Nanobody variants against a Vulcanisaeta VapB-type antitoxin

The target was a VapB-type antitoxin from Vulcanisaeta, possibly a single domain of it: MSIDIPEEIRRIVEEITINKLSDIKGKTETLSFVDSVIEELRKRGINLNDDLEAMVRPYIVDILWTLRKRGTVSMDDDLLHFSVTKQGS

The starting nanobody, numbered sequentially along its chain: QVQLQESGGGLVQAGGSLRLSCAASGSLSGMLLSGWYRQAPGKEREFVAAITSSGSTKYRDSVKGRFTISRDNAKNTVYLQMNSLKPEDTAVYYCAALLYEGGEYYDYWGQGTQVTVSS

Here is the predicted structure of the unmutated complex.
Amino acid sequence: MSIDIPEEIRRIVEEITINKLSDIKGKTETLSFVDSVIEELRKRGINLNDDLEAMVRPYIVDILWTLRKRGTVSMDDDLLHFSVTKQGS
Amino acid sequence: QVQLQESGGGLVQAGGSLRLSCAASGSLSGMLLSGWYRQAPGKEREFVAAITSSGSTKYRDSVKGRFTISRDNAKNTVYLQMNSLKPEDTAVYYCAALLYEGGEYYDYWGQGTQVTVSS
Repeated sequence: MSIDIPEEIRRIVEEITINKLSDIKGKTETLSFVDSVIEELRKRGINLNDDLEAMVRPYIVDILWTLRKRGTVSMDDDLLHFSVTKQGS
Repeated sequence: QVQLQESGGGLVQAGGSLRLSCAASGSLSGMLLSGWYRQAPGKEREFVAAITSSGSTKYRDSVKGRFTISRDNAKNTVYLQMNSLKPEDTAVYYCAALLYEGGEYYDYWGQGTQVTVSS
């Protein structure tokens, strides 16, 4: 449960995650994607101390799992890879 | 460093139920996923169920509706409630967790617990 992430940070994380998903062109490693969201946060000048980063990384995974339930993301059974299912139209 | 210990396995008649527990020693701060895998003799290890830090779940199709994964954060424990068991559920069940700590990702695995379902 990500109850200690400031609302402003959660909104920015969601925005970056959605934007980066639009660039996905196939099977993607989940943890590499999480790393890329963290790096974009840092490029925007958001300071992630260790405690906050430990909450934000699981939150990015939660966003992907929410999108899986909605059919936007398909996850492999190894849980380490995903693809974007609506991309081909 | 985290250690995972499974319990609750055993022998049960088809149609019966078991509840597996996976207790963690150490901090689960930064946990992304935890879950259960199983391996039957002569088969590859396969995914059974997983749960995120916020409680979102995923199940293997063949167990959906019969198995329920849950967490008790106060006890650092993940559960697998297994109902309507079938002989094909017979396997060693492994608990696993994926954590981010100290700038790195770590996979932790338990040693497994045997579940045997007799017809």

None of these binders was made or tested, and all structures and binding outcomes are computed predictions.

The first variant combined T57S in CDR2 with Y105I in CDR3. T57 made a backbone hydrogen bond to target R68, while Y105 lay against target L31 and hydrogen-bonded to D35 and R57. In silico, affinity fell far below that of the starting design, and no reliable binding pose emerged. Isoleucine cannot make tyrosine's hydrogen bonds, a plausible cause, though the two edits were not separated.

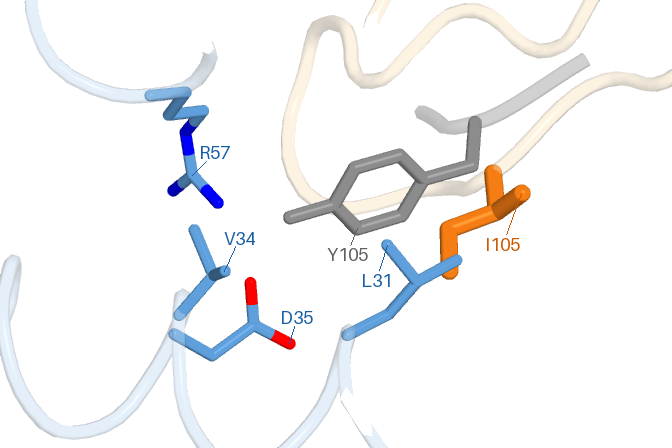
Y105I, overlaid on the earlier pose, with the old side chain gray, the new one orange and target L31, V34, D35 and R57 blue. Dashes in these pictures mark polar contacts in a single prediction; the description keeps to bonds found in a majority of the models.

T52F replaced a CDR2 threonine that hydrogen-bonded to target D62 and touched W65. Against the best design so far, still the start, it lost heavily on predicted affinity. Its placement was uncertain. Phenylalanine has no hydroxyl to offer the aspartate and was probably too bulky here.

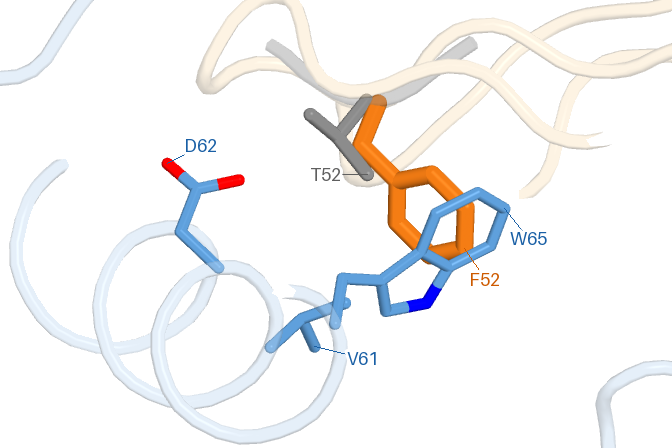
T52F, overlaid on the earlier pose, with target V61, D62 and W65.

L32W enlarged a CDR1 leucine that rested on target P58 and V61. The edit was predicted to hinder binding severely. No dependable pose was found, perhaps because a spot suited to leucine could not hold an indole.

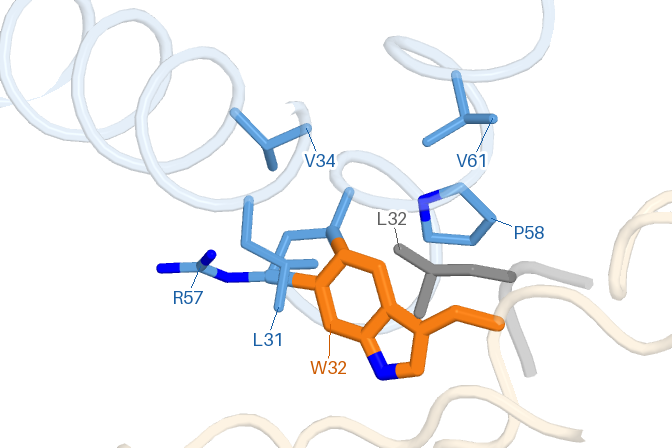
L32W with target L31, V34, R57, P58 and V61.

T57I and K58Y came together in CDR2. T57 had its backbone bond to target R68, while K58 lay along target W65, R68 and L79 and formed a salt bridge with D77. Compared with the best design so far, the computed result was far worse. The pose was unresolved, and either edit could have been responsible.

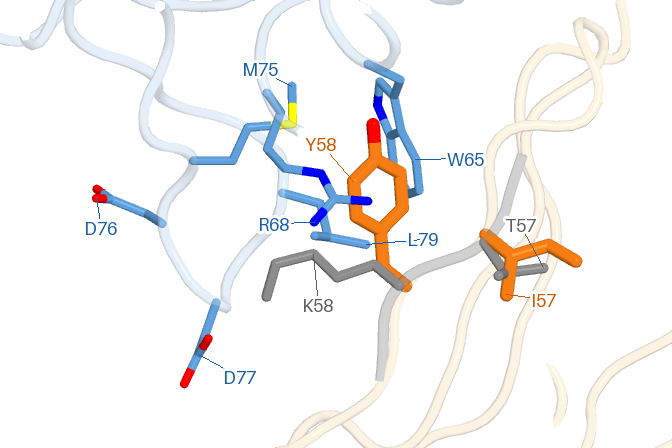
T57I and K58Y, overlaid on the earlier pose, with target W65, R68, M75, D76, D77 and L79.

K58Y alone then replaced that salt-bridging lysine. Against the target, this form was predicted to perform far worse than the best design so far. It too could not be placed reliably, so T57I was not needed for a large loss. Trading a flexible, positive side chain for a neutral ring likely cost both fit and charge pairing.

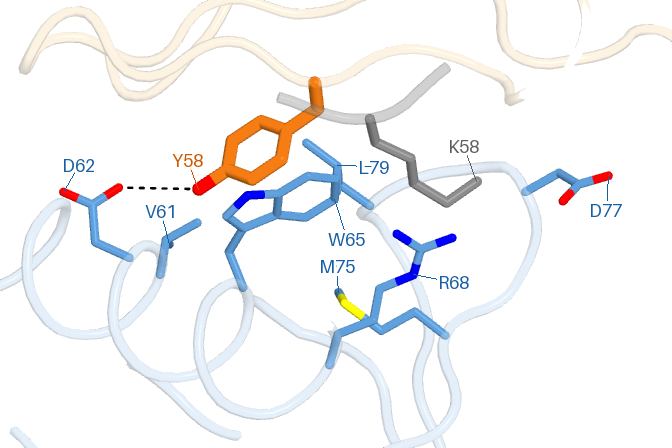
K58Y with target V61, D62, W65, R68, M75, D77 and L79.

Y105F removed only the hydroxyl from the tyrosine that bonded to target D35 and R57. Modelled affinity declined sharply relative to the best design so far, with no trustworthy pose. Since the ring remained, the hydroxyl's hydrogen bonds were probably central to this position.

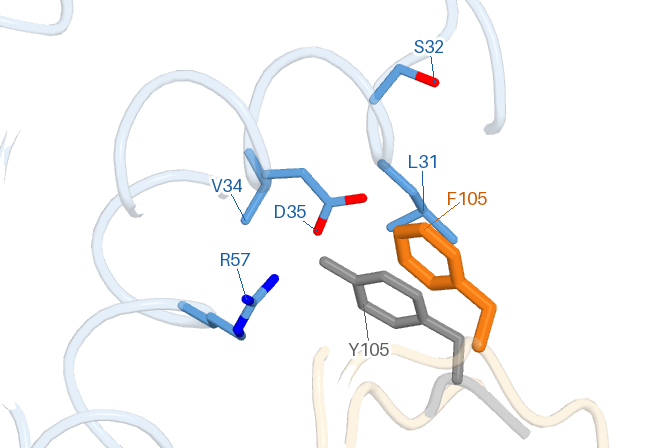
Y105F, overlaid on the earlier pose, with target L31, S32, V34, D35 and R57.

L32S was paired with S53G in CDR2. L32 covered target P58 and V61, whereas S53 only grazed P58 and D62. The variant lost to the best design so far by a wide margin on predicted affinity, and its pose was uncertain. Serine may have given up needed hydrophobic contact, or glycine may have loosened the loop.

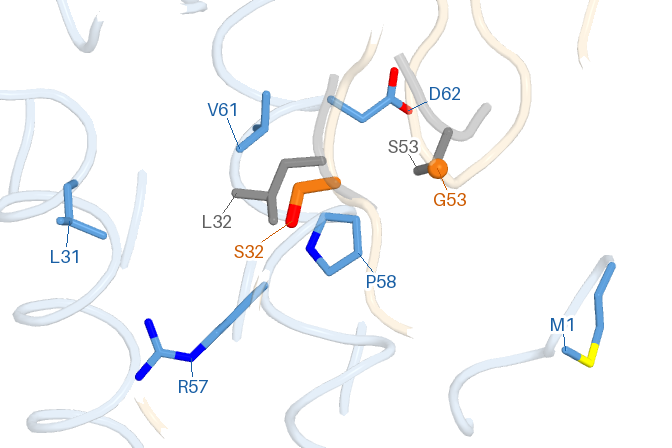
L32S and S53G with target M1, L31, R57, P58, V61 and D62.

S54F replaced a CDR2 serine that hydrogen-bonded to target D62. For this binder, the edit was predicted to help binding, and it was carried forward. The ring met target I3, P58, Y59 and D62. Target D62 also gained packing from binder T52 and a backbone hydrogen bond with binder S56. The added nonpolar contact likely outweighed the lost bond, especially as the aspartate still had polar partners.

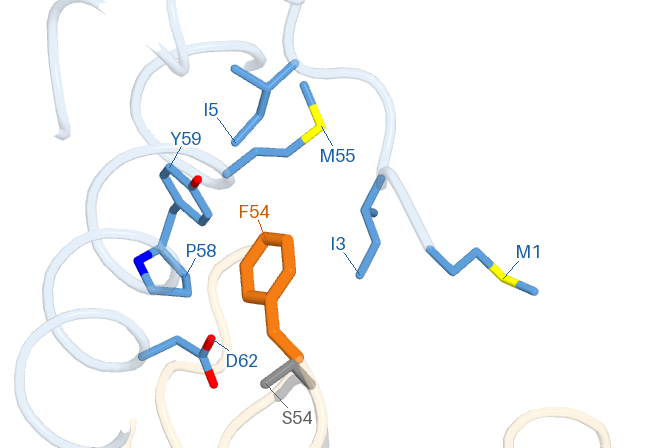
S54F with target M1, I3, I5, M55, P58, Y59 and D62.

L33F and S34M changed adjacent CDR1 residues. L33 touched target W65, and S34 had no consistent target contact. Relative to the S54F design, predicted binding was far better, and both edits were kept. F33 reached target L79 and L80 as well as W65, while M34 made no lasting contact. The ring plausibly filled this hydrophobic patch more completely, but an indirect contribution from methionine could not be excluded.

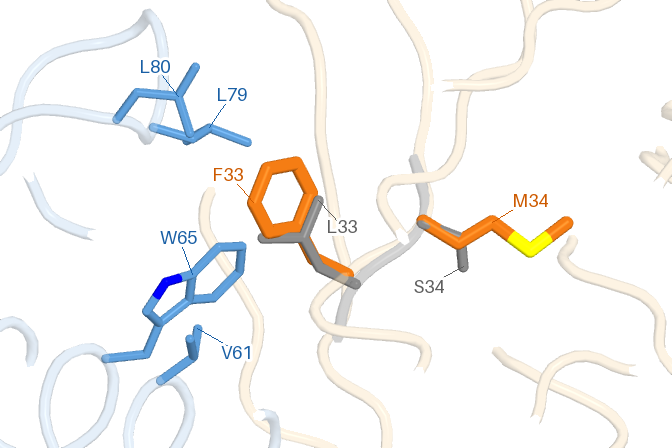
L33F and S34M with target V61, W65, L79 and L80.

I51M altered a CDR2 residue that only brushed target W65. This form was computed to perform better than the best design so far, and the edit joined S54F, L33F and S34M. Methionine touched W65 just as lightly, so the contacts did not explain the gain.

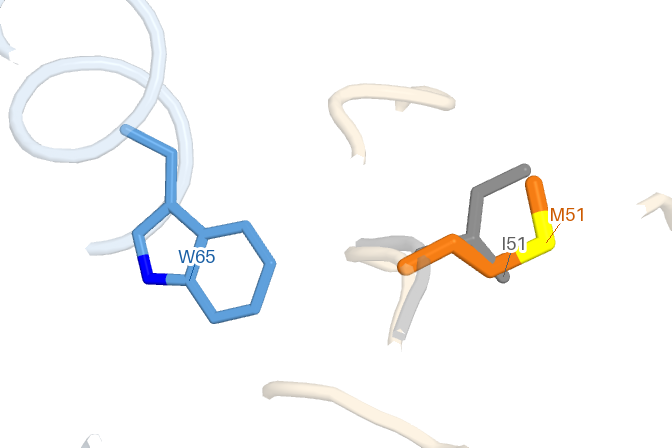
I51M with target W65.

S53T added a methyl group to a serine at the fringe of target M1 and P58. In silico, affinity dropped far below that of the best design so far. T53 skimmed target P58, and binder F54 picked up target M55. These small shifts left the loss unexplained, although a branched side chain might have strained the loop.

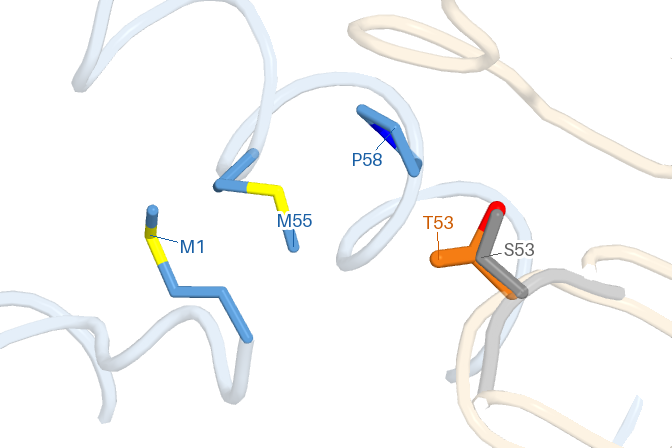
S53T with target M1, M55 and P58.

Y105Q put a flexible amide in place of the tyrosine contacting target L31, D35 and R57. Against the best design so far, it lost badly on predicted affinity. Q105 still touched target L31, and binder L32 gained contact with target R57, but both hydrogen bonds disappeared. Polarity alone seemed insufficient without the ring's reach and rigidity.

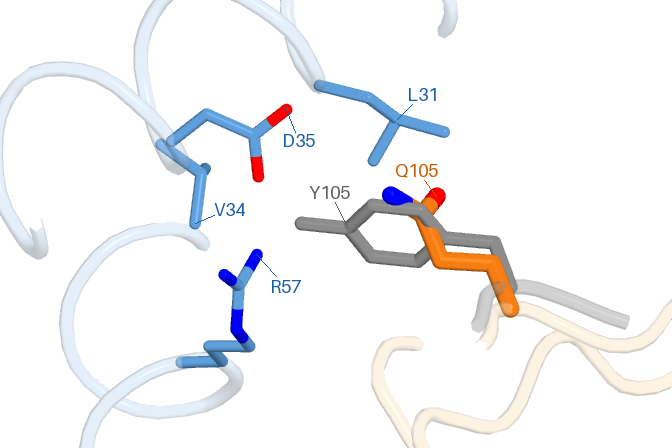
Y105Q with target L31, V34, D35 and R57.

K58R exchanged the lysine that now lay against target W65, R68, M75 and L79 and paired with D77. The edit was predicted to hinder binding. Arginine kept those contacts and added hydrogen bonds to the backbone of target M75 and D76, but brought its positive charge close to target R68. Binder T57 lost its bond to R68, and framework residue F47 its contact with target D77. Repulsion and disturbed neighbors probably outweighed the new bonds.

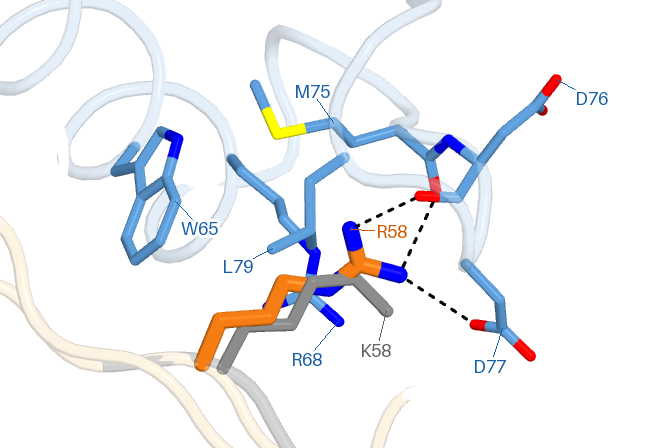
K58R with target W65, R68, M75, D76, D77 and L79.

T52N replaced the threonine that bonded to target D62 and pressed against D62 and W65. With the best design so far as reference, the prediction was worse. Asparagine preserved these contacts, but binder A50 lost touch with target W65, suggesting that compact threonine let CDR2 sit closer.

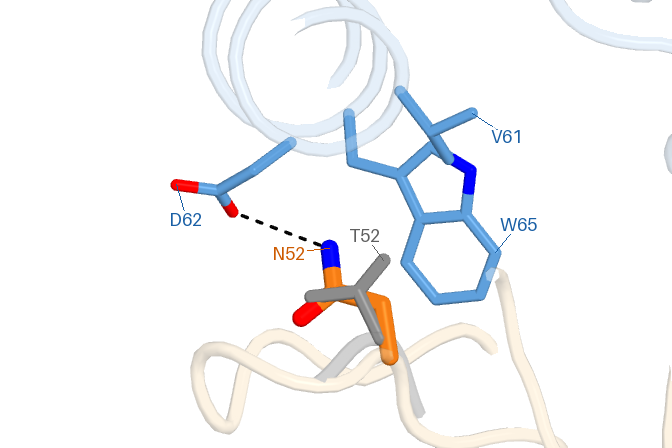
T52N with target V61, D62 and W65.

K58F substituted an uncharged ring for the lysine paired with target D77. Against the target, the modelled form performed worse than the best design so far. Packing on target W65, R68, M75 and L79 survived, but the salt bridge was gone, as were the contacts of binder F33 with target L80 and binder T57 with target R68. Packing alone apparently could not replace a slender, charged side chain.

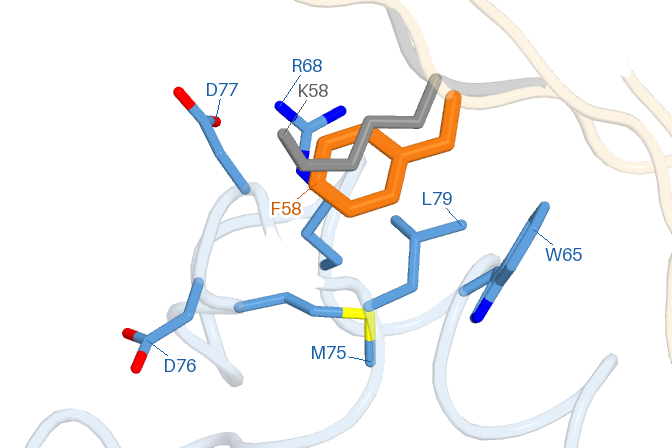
K58F with target W65, R68, M75, D76, D77 and L79.

Y100F took the hydroxyl from a CDR3 tyrosine that hydrogen-bonded to target E53 and leaned on E53 and R57. Computed affinity was about level with the best design so far, which stayed unchanged. The ring retained its packing without the hydrogen bond, and binder framework residue R60 lost a salt bridge to target D77. In contrast to Y105, the ring seemed to supply most of the benefit.

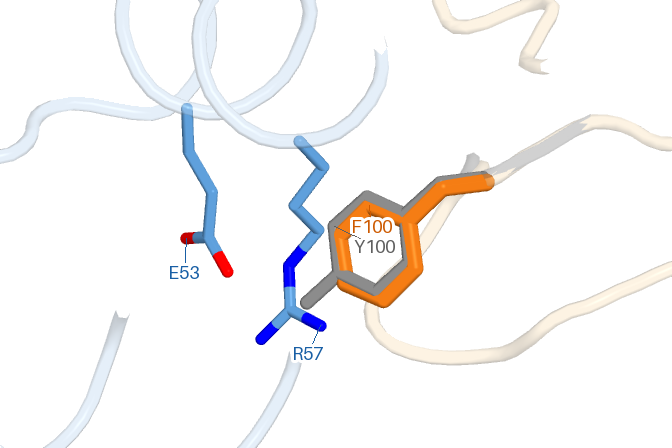
Y100F with target E53 and R57.

F33Y added a hydroxyl to the ring seated against target W65, L79 and L80. The variant lost to the best design so far on predicted affinity. Y33 kept W65 and L79 but no longer reached L80, probably because a polar tip suited the leucines poorly.

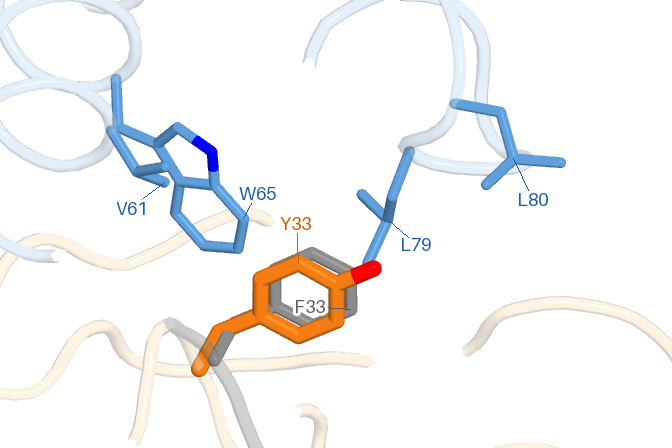
F33Y with target V61, W65, L79 and L80.

The best design overall carried L33F, S34M, I51M and S54F, had a confidently modelled interface, and was predicted to bind far better than the start: QVQLQESGGGLVQAGGSLRLSCAASGSLSGMLFMGWYRQAPGKEREFVAAMTSFGSTKYRDSVKGRFTISRDNAKNTVYLQMNSLKPEDTAVYYCAALLYEGGEYYDYWGQGTQVTVSS

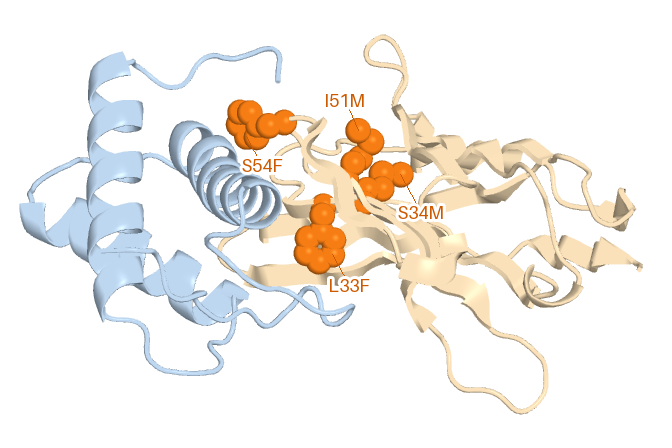
The final complex, with the target pale blue, the binder pale orange and side chains that differ from the start as orange spheres.

Against this target, the predictions favor phenylalanine at binder position 54, over target P58 and Y59, and at position 33, over target W65, L79 and L80. They favor a moderately sized hydrophobic leucine at 32. Methionine at 51 helped for unclear reasons, while methionine at 34 was never assessed alone.

The favored polar contacts are specific: a compact threonine at binder position 52 for target D62, lysine at 58 for target D77, and tyrosine at 105 for target D35 and R57. At binder position 100, either tyrosine or phenylalanine appears sufficient. The predictions argue against large rings at 32 or 52, asparagine at 52, threonine at 53, a hydroxyl on the ring at 33, arginine or aromatics at 58, and loss of the tyrosine hydroxyl at 105.